Side-chain replacements in a nanobody designed against a bacterial methylated-DNA--protein-cysteine methyltransferase

Target sequence: MKIHTRIIYTPLGNMIATANESAITSLDFTDEAIRVENDGTPLLIQLEKELKNYFEGKLHTFTLPLAPQGTPFQEAVWKTLCSISYGETISYAREAALFGNPKAIRAVASANGRNPIAILIPCHRVIASDGTLGGYSGGLDKKEFLLRLEGKYFL

Starting nanobody (VHH), numbered sequentially along the chain: QVQLVESGGGVVQAGGSLRLSCAASGSYITLSTTAWYRQAPGNVRRLVAAIPLPWNLPNYEDSVRGRFTISRDNAENTVSLQMNSLKPEDTAIYYCNVVFRGYMMMFRWASWGQGTQVTVSS

Predicted complex (target, then binder):
Amino acid sequence: MKIHTRIIYTPLGNMIATANESAITSLDFTDEAIRVENDGTPLLIQLEKELKNYFEGKLHTFTLPLAPQGTPFQEAVWKTLCSISYGETISYAREAALFGNPKAIRAVASANGRNPIAILIPCHRVIASDGTLGGYSGGLDKKEFLLRLEGKYFL
Amino acid sequence: QVQLVESGGGVVQAGGSLRLSCAASGSYITLSTTAWYRQAPGNVRRLVAAIPLPWNLPNYEDSVRGRFTISRDNAENTVSLQMNSLKPEDTAIYYCNVVFRGYMMMFRWASWGQGTQVTVSS
């Protein structure tokens, strides 16, 4: 099975995307000034177009098929995340309840951090129950940017 | 933060073998996708081989399938590329690429090594 790769430039920095023949498999931040061969697969070209529109505020729902790979638990958590609409947020406790195990808050939060497809699987839409962005050591500037873009204000 | 160090490059005659290694170091890191890219003179980097997750089957560029083998050692945080039946067209700088999540980081990051030269003479 061939992996297709594309570098995508965004306002949050460069990202590297991968896809198989039928779905997006990853989207991660990466160092600047790296160039790779882009094979021109329609999925990754469409992803680049949708990300551009998303960052311009013109796209609220991504239409691309996703194939995130992880443990069955992780994949179920990521599916739960995809139910959170643009411009909305939920707590980690609410996420665990929606996932189907309200006691699994820490495990669900851990799976959020292993999200292989940033932005499209909207882990940024989960926040702490006190309204803070969470206890991450880094990446909160990007999380805040995405939430402000989607119409959420944090202070 | 992740430091990536490639090793194992060098000069070899056509038909020979080399084994590349890439060691990832850093506090409390978890590796996801691991890959090797190569860049021939005057070209851009091209994917050679990747392991998307520790339990996934490797993926290979068509020109190296059956000759190259990518493997990873999760305990040592290393990824290797065994290159057999080398051809002059395999001459390139080979770059390790890893996707990782740092300690309590919100997002994953894809990092690159410095590169190691492989030269295949006829």
């Amino acid at each position: 099975m061939k992996i297709h790769t594309r570098i995508i430039y965004t306002p949050l920095g460069n990202m590297i995307a991968t896809a198989n023949e039928s779905a997006i498999t990853s989207l991660d931040f990466t160092d600047e000034a790296i160039r790779v061969e882009n094979d021109g697969t329609p999925l990754l070209i469409q992803l680049e177009k949708e990300l551009k529109n998303y960052f311009e505020g013109k796209l609220h729902t991504f239409t691309l098929p996703l194939a995130p790979q992880g443990t069955p638990f992780q994949e179920a958590v990521w599916k739960t995340l995809c139910s959170i609409s643009y411009g909305e947020t939920i707590s980690y406790a609410r996420e665990a309840a929606l996932f189907g195990n309200p006691k699994a808050i820490r495990a669900v939060a851990s799976a959020n951090g292993r999200n292989p497809i940033a932005i499209l699987i909207p882990c940024h839409r989960v926040i702490a129950s006190d309204g803070t962005l969470g206890g991450y050591s880094g990446g909160l500037d990007k999380k805040e940017f995405l939430l402000r873009l989607e119409g959420k204000y944090f202070l | 933060q992740v430091q990536l160090v490639e090793s194992g490059g060098g000069v070899v005659q056509a038909g020979g073998s080399l084994r590349l290694s890439c060691a990832a170091s850093g506090s409390y890191i978890t590796l996801s996708t691991t890959a090797w890219y190569r860049q021939a003179p005057g070209n851009v980097r091209r994917l050679v081989a990747a392991i998307p997750l520790p339990w996934n089957l490797p993926n290979y560029e068509d020109s190296v399938r059956g000759r190259f083998t990518i493997s990873r050692d999760n305990a040592e945080n290393t990824v290797s590329l065994q290159m057999n039946s080398l051809k002059p067209e395999d001459t390139a700088i080979y770059y390790c690429n890893v996707v990782f999540r740092g300690y309590m980081m919100m997002f994953r990051w894809a990092s690159w090594g410095q590169g190691t030269q492989v030269t295949v003479s006829s």

No experiments were involved; all structures and effects on binding were predicted by computation.

The first mutant, Pro52Leu in CDR2, was predicted to bind much more weakly than the starting design, which served as the baseline. Pro52 had only grazed target Ile3 and Gln69, yet with leucine there the complex could not be modelled reliably. Such light contacts did not explain so large a loss. Proline restricts the backbone, and its role may have been to shape the loop.

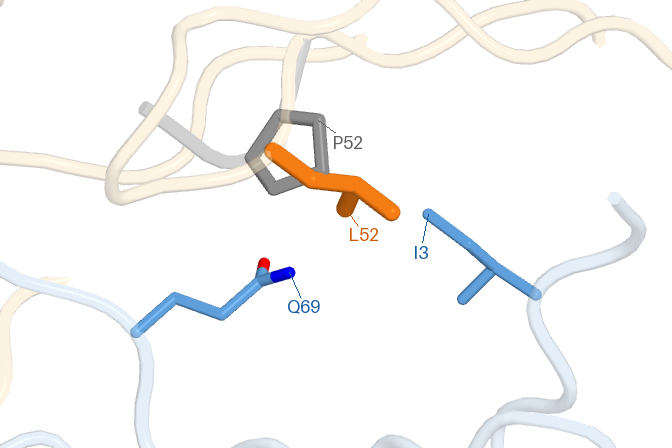
Pro52Leu, overlaid on the baseline pose near target Ile3 and Gln69, with the old side chain in gray, the new one in orange and target residues in blue. Only one of the repeated predictions is pictured each time, with dashes for its possible hydrogen bonds; the text goes by what most predictions agree on, which may be fewer bonds.

With Ala50Thr + Phe107Leu, predicted affinity fell sharply. Ala50 in CDR2 had made marginal contact with target Ile3, whereas Phe107 in CDR3 had lain against target Phe29, Ala118 and Lys142. The mutant had no dependable binding orientation. Leucine is hydrophobic but lacks the broad, flat face of phenylalanine and may have filled this site poorly, although the effect of the β-branched threonine could not be separated out.

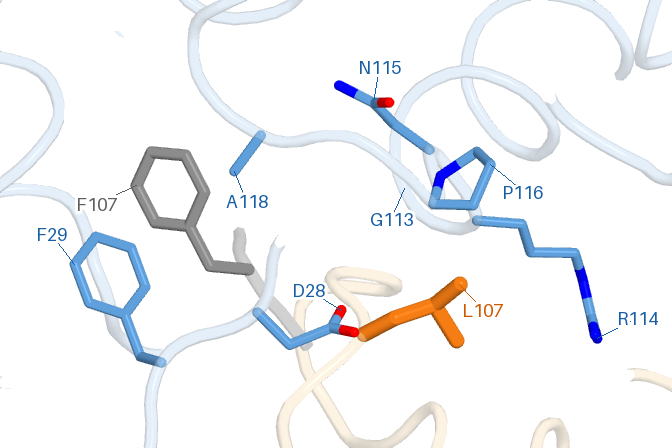
Phe107Leu, overlaid on the baseline pose near target Phe29, Pro116 and Ala118.

The CDR3 mutant Trp109Phe was predicted to bind about as well as the baseline. Tryptophan had rested on target Phe29, Thr30 and Asp31 and formed a hydrogen bond to Asp31. Phenylalanine, which has no ring nitrogen to act as a donor, gave up that bond but covered the same residues. Aromatic packing therefore seemed to matter more here than the polar contact. The baseline kept its tryptophan.

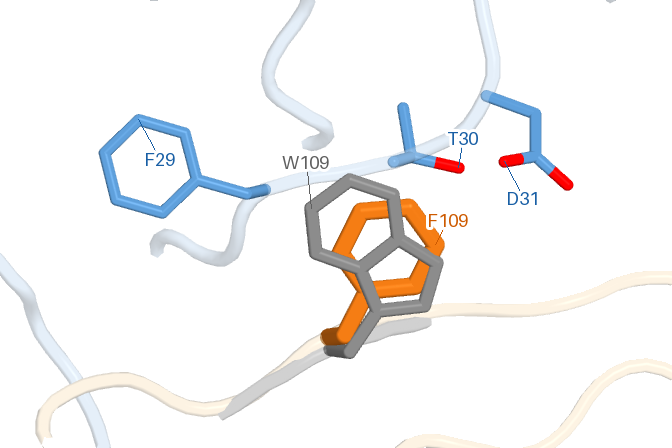
Trp109Phe beside target Phe29, Thr30 and Asp31.

Val99Ile + Arg101Pro, both in CDR3, gave a mutant predicted to bind far worse. Val99 had packed against Asp28 in a target strand, and Arg101 had contacted Gly113 in a target helix and hydrogen-bonded to its backbone. No trustworthy pose emerged after the change. Proline cannot reach or donate a hydrogen bond as arginine does, and it may have distorted the loop, while the larger isoleucine may have crowded its site. Either could have been responsible.

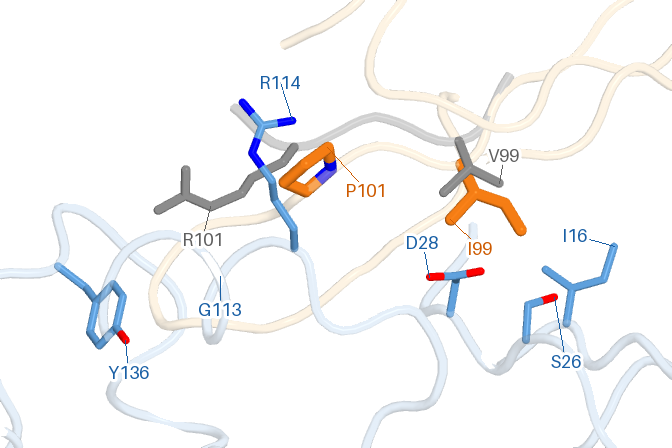
Val99Ile + Arg101Pro, overlaid on the baseline pose near target Asp28, Gly113 and Arg114.

Predicted affinity dropped steeply for Leu53Gly + Arg101Thr. Glycine removed the CDR2 side chain that had leaned on target Gln69, and threonine was probably too short to reproduce the contact of Arg101 with target Gly113. The placement of the nanobody was again uncertain. Together with the preceding mutant, this suggested a need for a long side chain at position 101, but both results were confounded by an accompanying replacement.

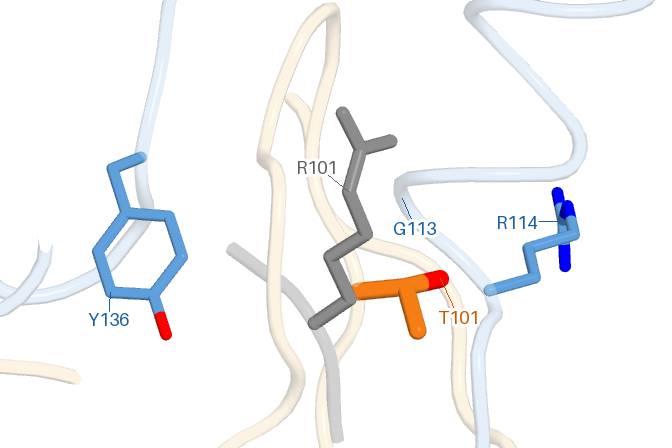
Arg101Thr near target Gly113, Arg114 and Tyr136.

The CDR2 mutant Ala50Met + Leu53Glu was predicted to bind more tightly and became the new baseline. Where alanine had just reached target Ile3, methionine made light contact with Ile3, Thr5 and Thr18. Its flexible, nonpolar chain may have adapted to this patch of the target. At position 53, the packing of leucine against target Gln69 gave way to a glancing contact from glutamate, a residue better suited to solvent exposure. The contacts were too faint to explain the gain convincingly, and neither replacement was tested alone.

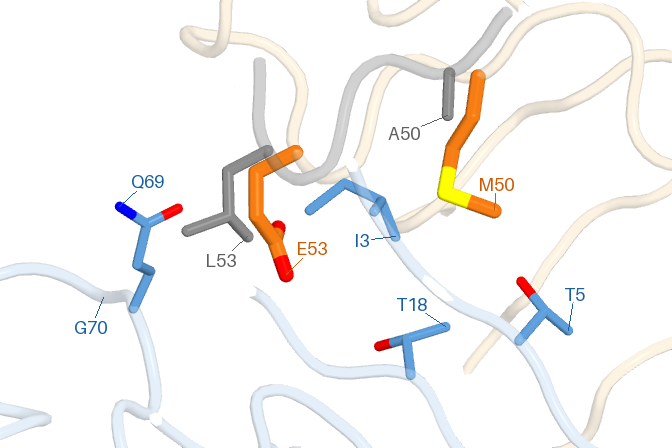
Ala50Met + Leu53Glu near target Ile3, Thr5, Thr18 and Gln69.

Met106His, in CDR3, was predicted to bind far more weakly than this baseline. Methionine had been nestled among target Cys123, His124, Tyr136, Gly139 and Lys143, with its backbone hydrogen-bonded to that of Gly138. Histidine contacted only target Gly139 and Leu140. Binder Tyr103 and Met104 also lost backbone hydrogen bonds to target Ser137, and Arg101 lost its bond to target Gly113. New contacts, including a salt bridge from binder Glu53 to target Arg114, did not compensate. The rigid, polar ring apparently could not enter the recess that methionine had occupied, and the surrounding loop was disturbed.

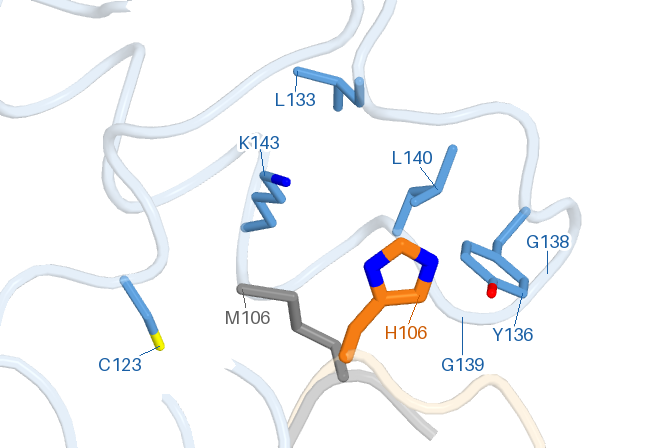
Met106His near target Cys123, Tyr136, Gly139, Leu140 and Lys143.

Predicted affinity rose with Asn97Gln, at the base of CDR3. Asparagine had made no persistent contact with the target, whereas glutamine, longer by a methylene group, brushed Ile16 in a target strand. In the nanobody framework, Trp112 also came to pack against target Ile16, and Leu47 against target Ile3. The benefit may thus have come from a closer fit of the neighbouring hydrophobic residues more than from the amide itself. Gln97 joined Met50 and Glu53 in the baseline.

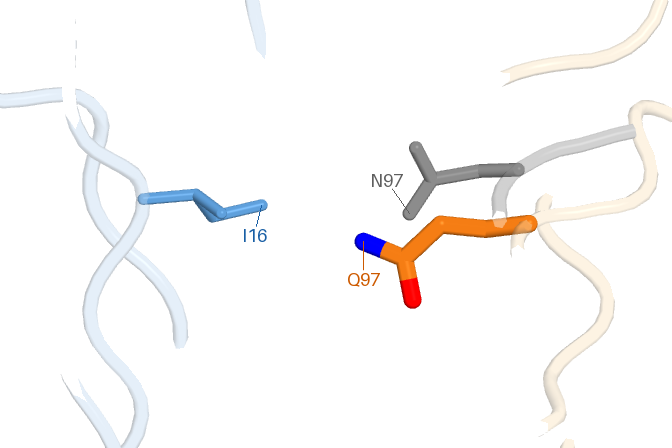
Asn97Gln beside target Ile16.

The mutant Phe107Pro was predicted to bind much worse. The packing of the aromatic ring against target Phe29, Ala118 and Lys142 disappeared, leaving proline in slight contact with target Gly139. Binder Tyr103 and Met104 lost their backbone hydrogen bonds to target Ser137, and a new contact between binder Arg101 and target Arg114 did not make up the difference. This single replacement showed that position 107 was sensitive in its own right, probably through both the vacated hydrophobic site and the constraint that proline places on the backbone.

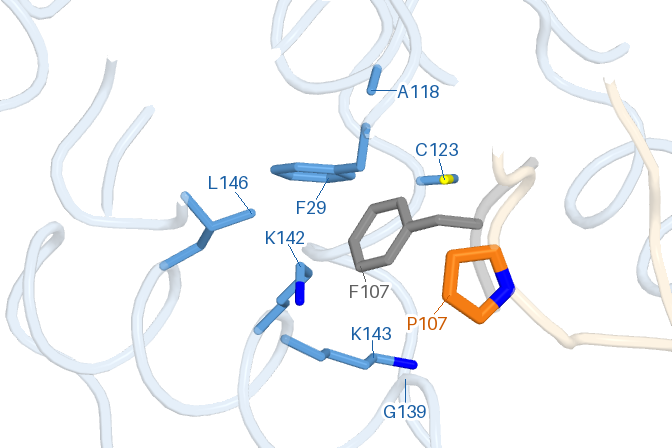
Phe107Pro near target Phe29, Ala118, Gly139 and Lys142.

For Trp109Gly, predicted affinity fell by a wide margin. The ring that had covered target Phe29, Thr30 and Asp31 was gone, and no well-defined complex was obtained. Since phenylalanine had been tolerated at this position, the likely requirement was a large aromatic surface, which either ring could supply. Glycine may also have made CDR3 more flexible.

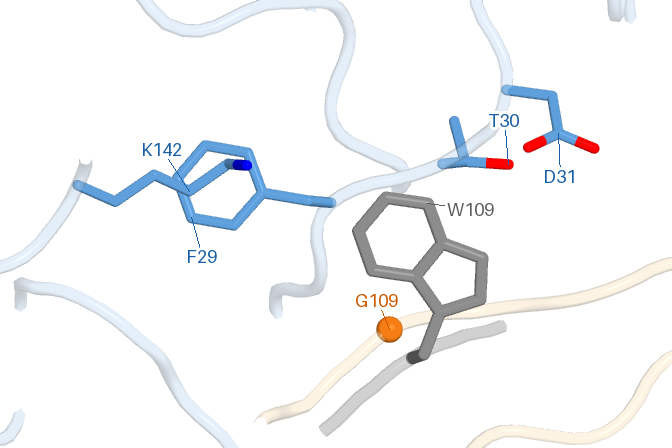
Trp109Gly near target Phe29, Thr30, Asp31 and Lys142.

Pro52Trp + Phe107Asn yielded a mutant predicted to bind much more weakly. Tryptophan put great bulk where proline had scarcely met target Gln69, and asparagine put a small polar amide where phenylalanine had packed against target Phe29, Ala118 and Lys142. The model did not settle on a reliable pose. Each position had already proved sensitive to a single replacement, so both may have contributed.

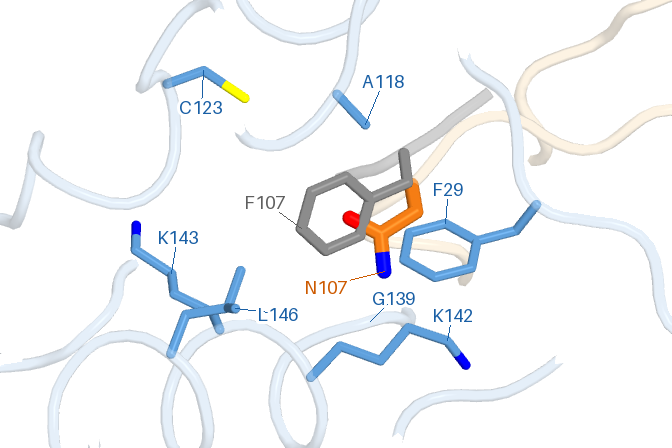
Phe107Asn, overlaid on the baseline pose near target Phe29, Ala118 and Lys142.

The CDR1 mutant Leu31Asp was predicted to bind worse. Leucine had no lasting contact with the target, and aspartate formed a salt bridge with target Arg114. However, binder Arg101 left target Gly113 and moved against the same Arg114, bringing like charges together, while Tyr103 and Met104 lost backbone hydrogen bonds to target Ser137. The new ion pair, attractive in isolation, appeared to be outweighed by this rearrangement of CDR3. The baseline retained Leu31.

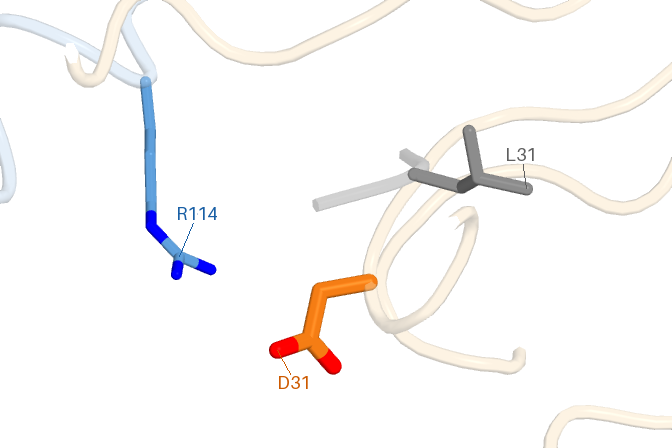
Leu31Asp beside target Arg114, with the earlier binder overlaid on the mutant pose.

Met106Arg lowered predicted affinity substantially. Arginine did not reproduce the packing of methionine around target Cys123, His124 and Tyr136. It instead hydrogen-bonded to the backbone of target Gly134 and placed its positive charge near target Lys143. The backbone bonds from binder Tyr103 and Met104 to target Ser137 were lost, as had happened with histidine. Length and flexibility alone were evidently insufficient, and the two results together suggested that this recess suited a nonpolar side chain.

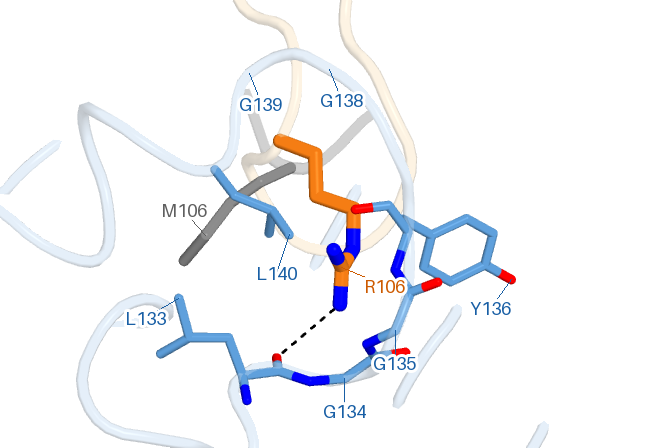
Met106Arg near target Gly134, Tyr136, Gly138 and Gly139.

The mutant Ser32Ala + Pro52Leu was predicted to bind far worse. Ser32 in CDR1 had not consistently touched the target, and Pro52 had only skimmed target Gln69, but the mutant could not be positioned with confidence. Pro52Leu alone had had the same effect in the starting design, so it was probably sufficient here too. Little could be concluded about position 32.

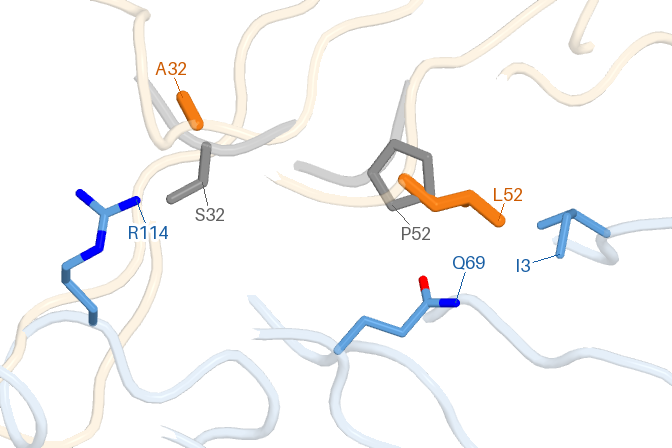
Ser32Ala + Pro52Leu, overlaid on the baseline pose near target Ile3, Gln69 and Arg114.

With Arg108Asn, in CDR3, predicted affinity fell markedly. Arginine had formed a salt bridge with target Asp28 and packed against Asp28 and Pro116. Asparagine stayed in contact with target Asp28, hydrogen-bonding to it and to the backbone of Asn115, and binder Met104 gained a contact with target Gly135. The charge pairing and the packing on Pro116 were nevertheless lost. Neutral hydrogen bonds from a short side chain seemed a poor substitute for the charge and reach of arginine.

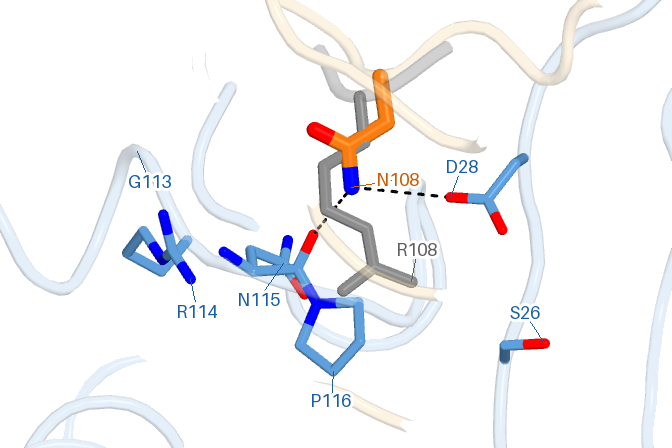
Arg108Asn near target Asp28, Asn115 and Pro116.

Tyr103Phe + Arg108Glu was predicted to bind much more weakly. Tyr103 in CDR3 had bonded to target Ser137 through its backbone, which phenylalanine could in principle still do. Glutamate, by contrast, put a negative charge where arginine had paired with target Asp28. No credible pose was found. Repulsion at position 108 was the likelier cause, in keeping with the asparagine result, although a role for the tyrosine hydroxyl was not excluded.

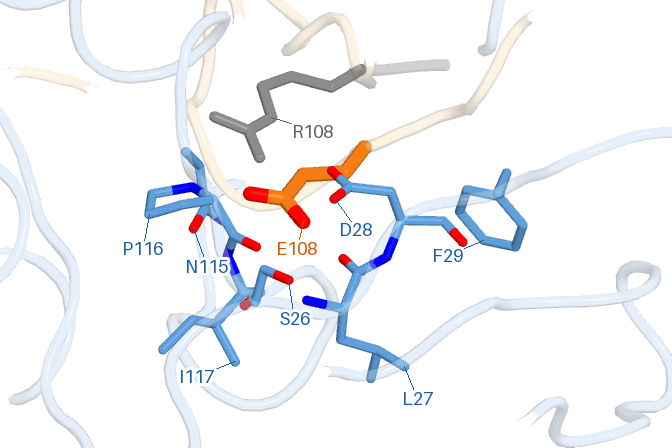
Arg108Glu, overlaid on the baseline pose near target Asp28, Phe29 and Pro116.

The best design overall carried Ala50Met + Leu53Glu + Asn97Gln and was predicted to bind far more tightly than the starting nanobody, with a confidently modelled interface.

Final sequence: QVQLVESGGGVVQAGGSLRLSCAASGSYITLSTTAWYRQAPGNVRRLVAMIPEPWNLPNYEDSVRGRFTISRDNAENTVSLQMNSLKPEDTAIYYCQVVFRGYMMMFRWASWGQGTQVTVSS

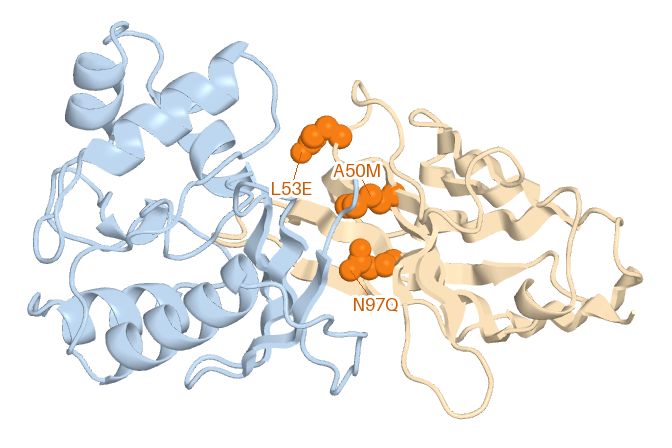
The whole final complex, with the target in pale blue, the nanobody in pale orange and the side chains that differ from the start as orange spheres.

Taken together, the predictions favored a binder whose CDR3 carried the core of the interface. They favored slender, nonpolar methionine at position 106 for the recess by target Cys123 and Tyr136, phenylalanine at 107 against target Phe29 and Ala118, positively charged arginine at 108 opposite target Asp28, and an aromatic ring, tryptophan or phenylalanine, at 109 over target Phe29 to Asp31. Backbone hydrogen bonds to target Ser137, Gly138, Phe29 and Thr30 accompanied this arrangement. Framework residues, which were not varied, added packing around target Ile34 and Val36 and a salt bridge from binder Arg46 to target Glu37.

The predicted gains came at lightly engaged positions, from Met50 with Glu53 as a pair and from Gln97 near target Ile16. The predictions disfavored replacing binder Pro52, putting polar or charged groups at 106, removing the ring at 107 or 109, and neutralizing or reversing the charge at 108. Less certainly, they favored keeping Arg101. An added salt bridge to target Arg114 brought no net predicted benefit when it came with the loss of the CDR3 backbone bonds to target Ser137.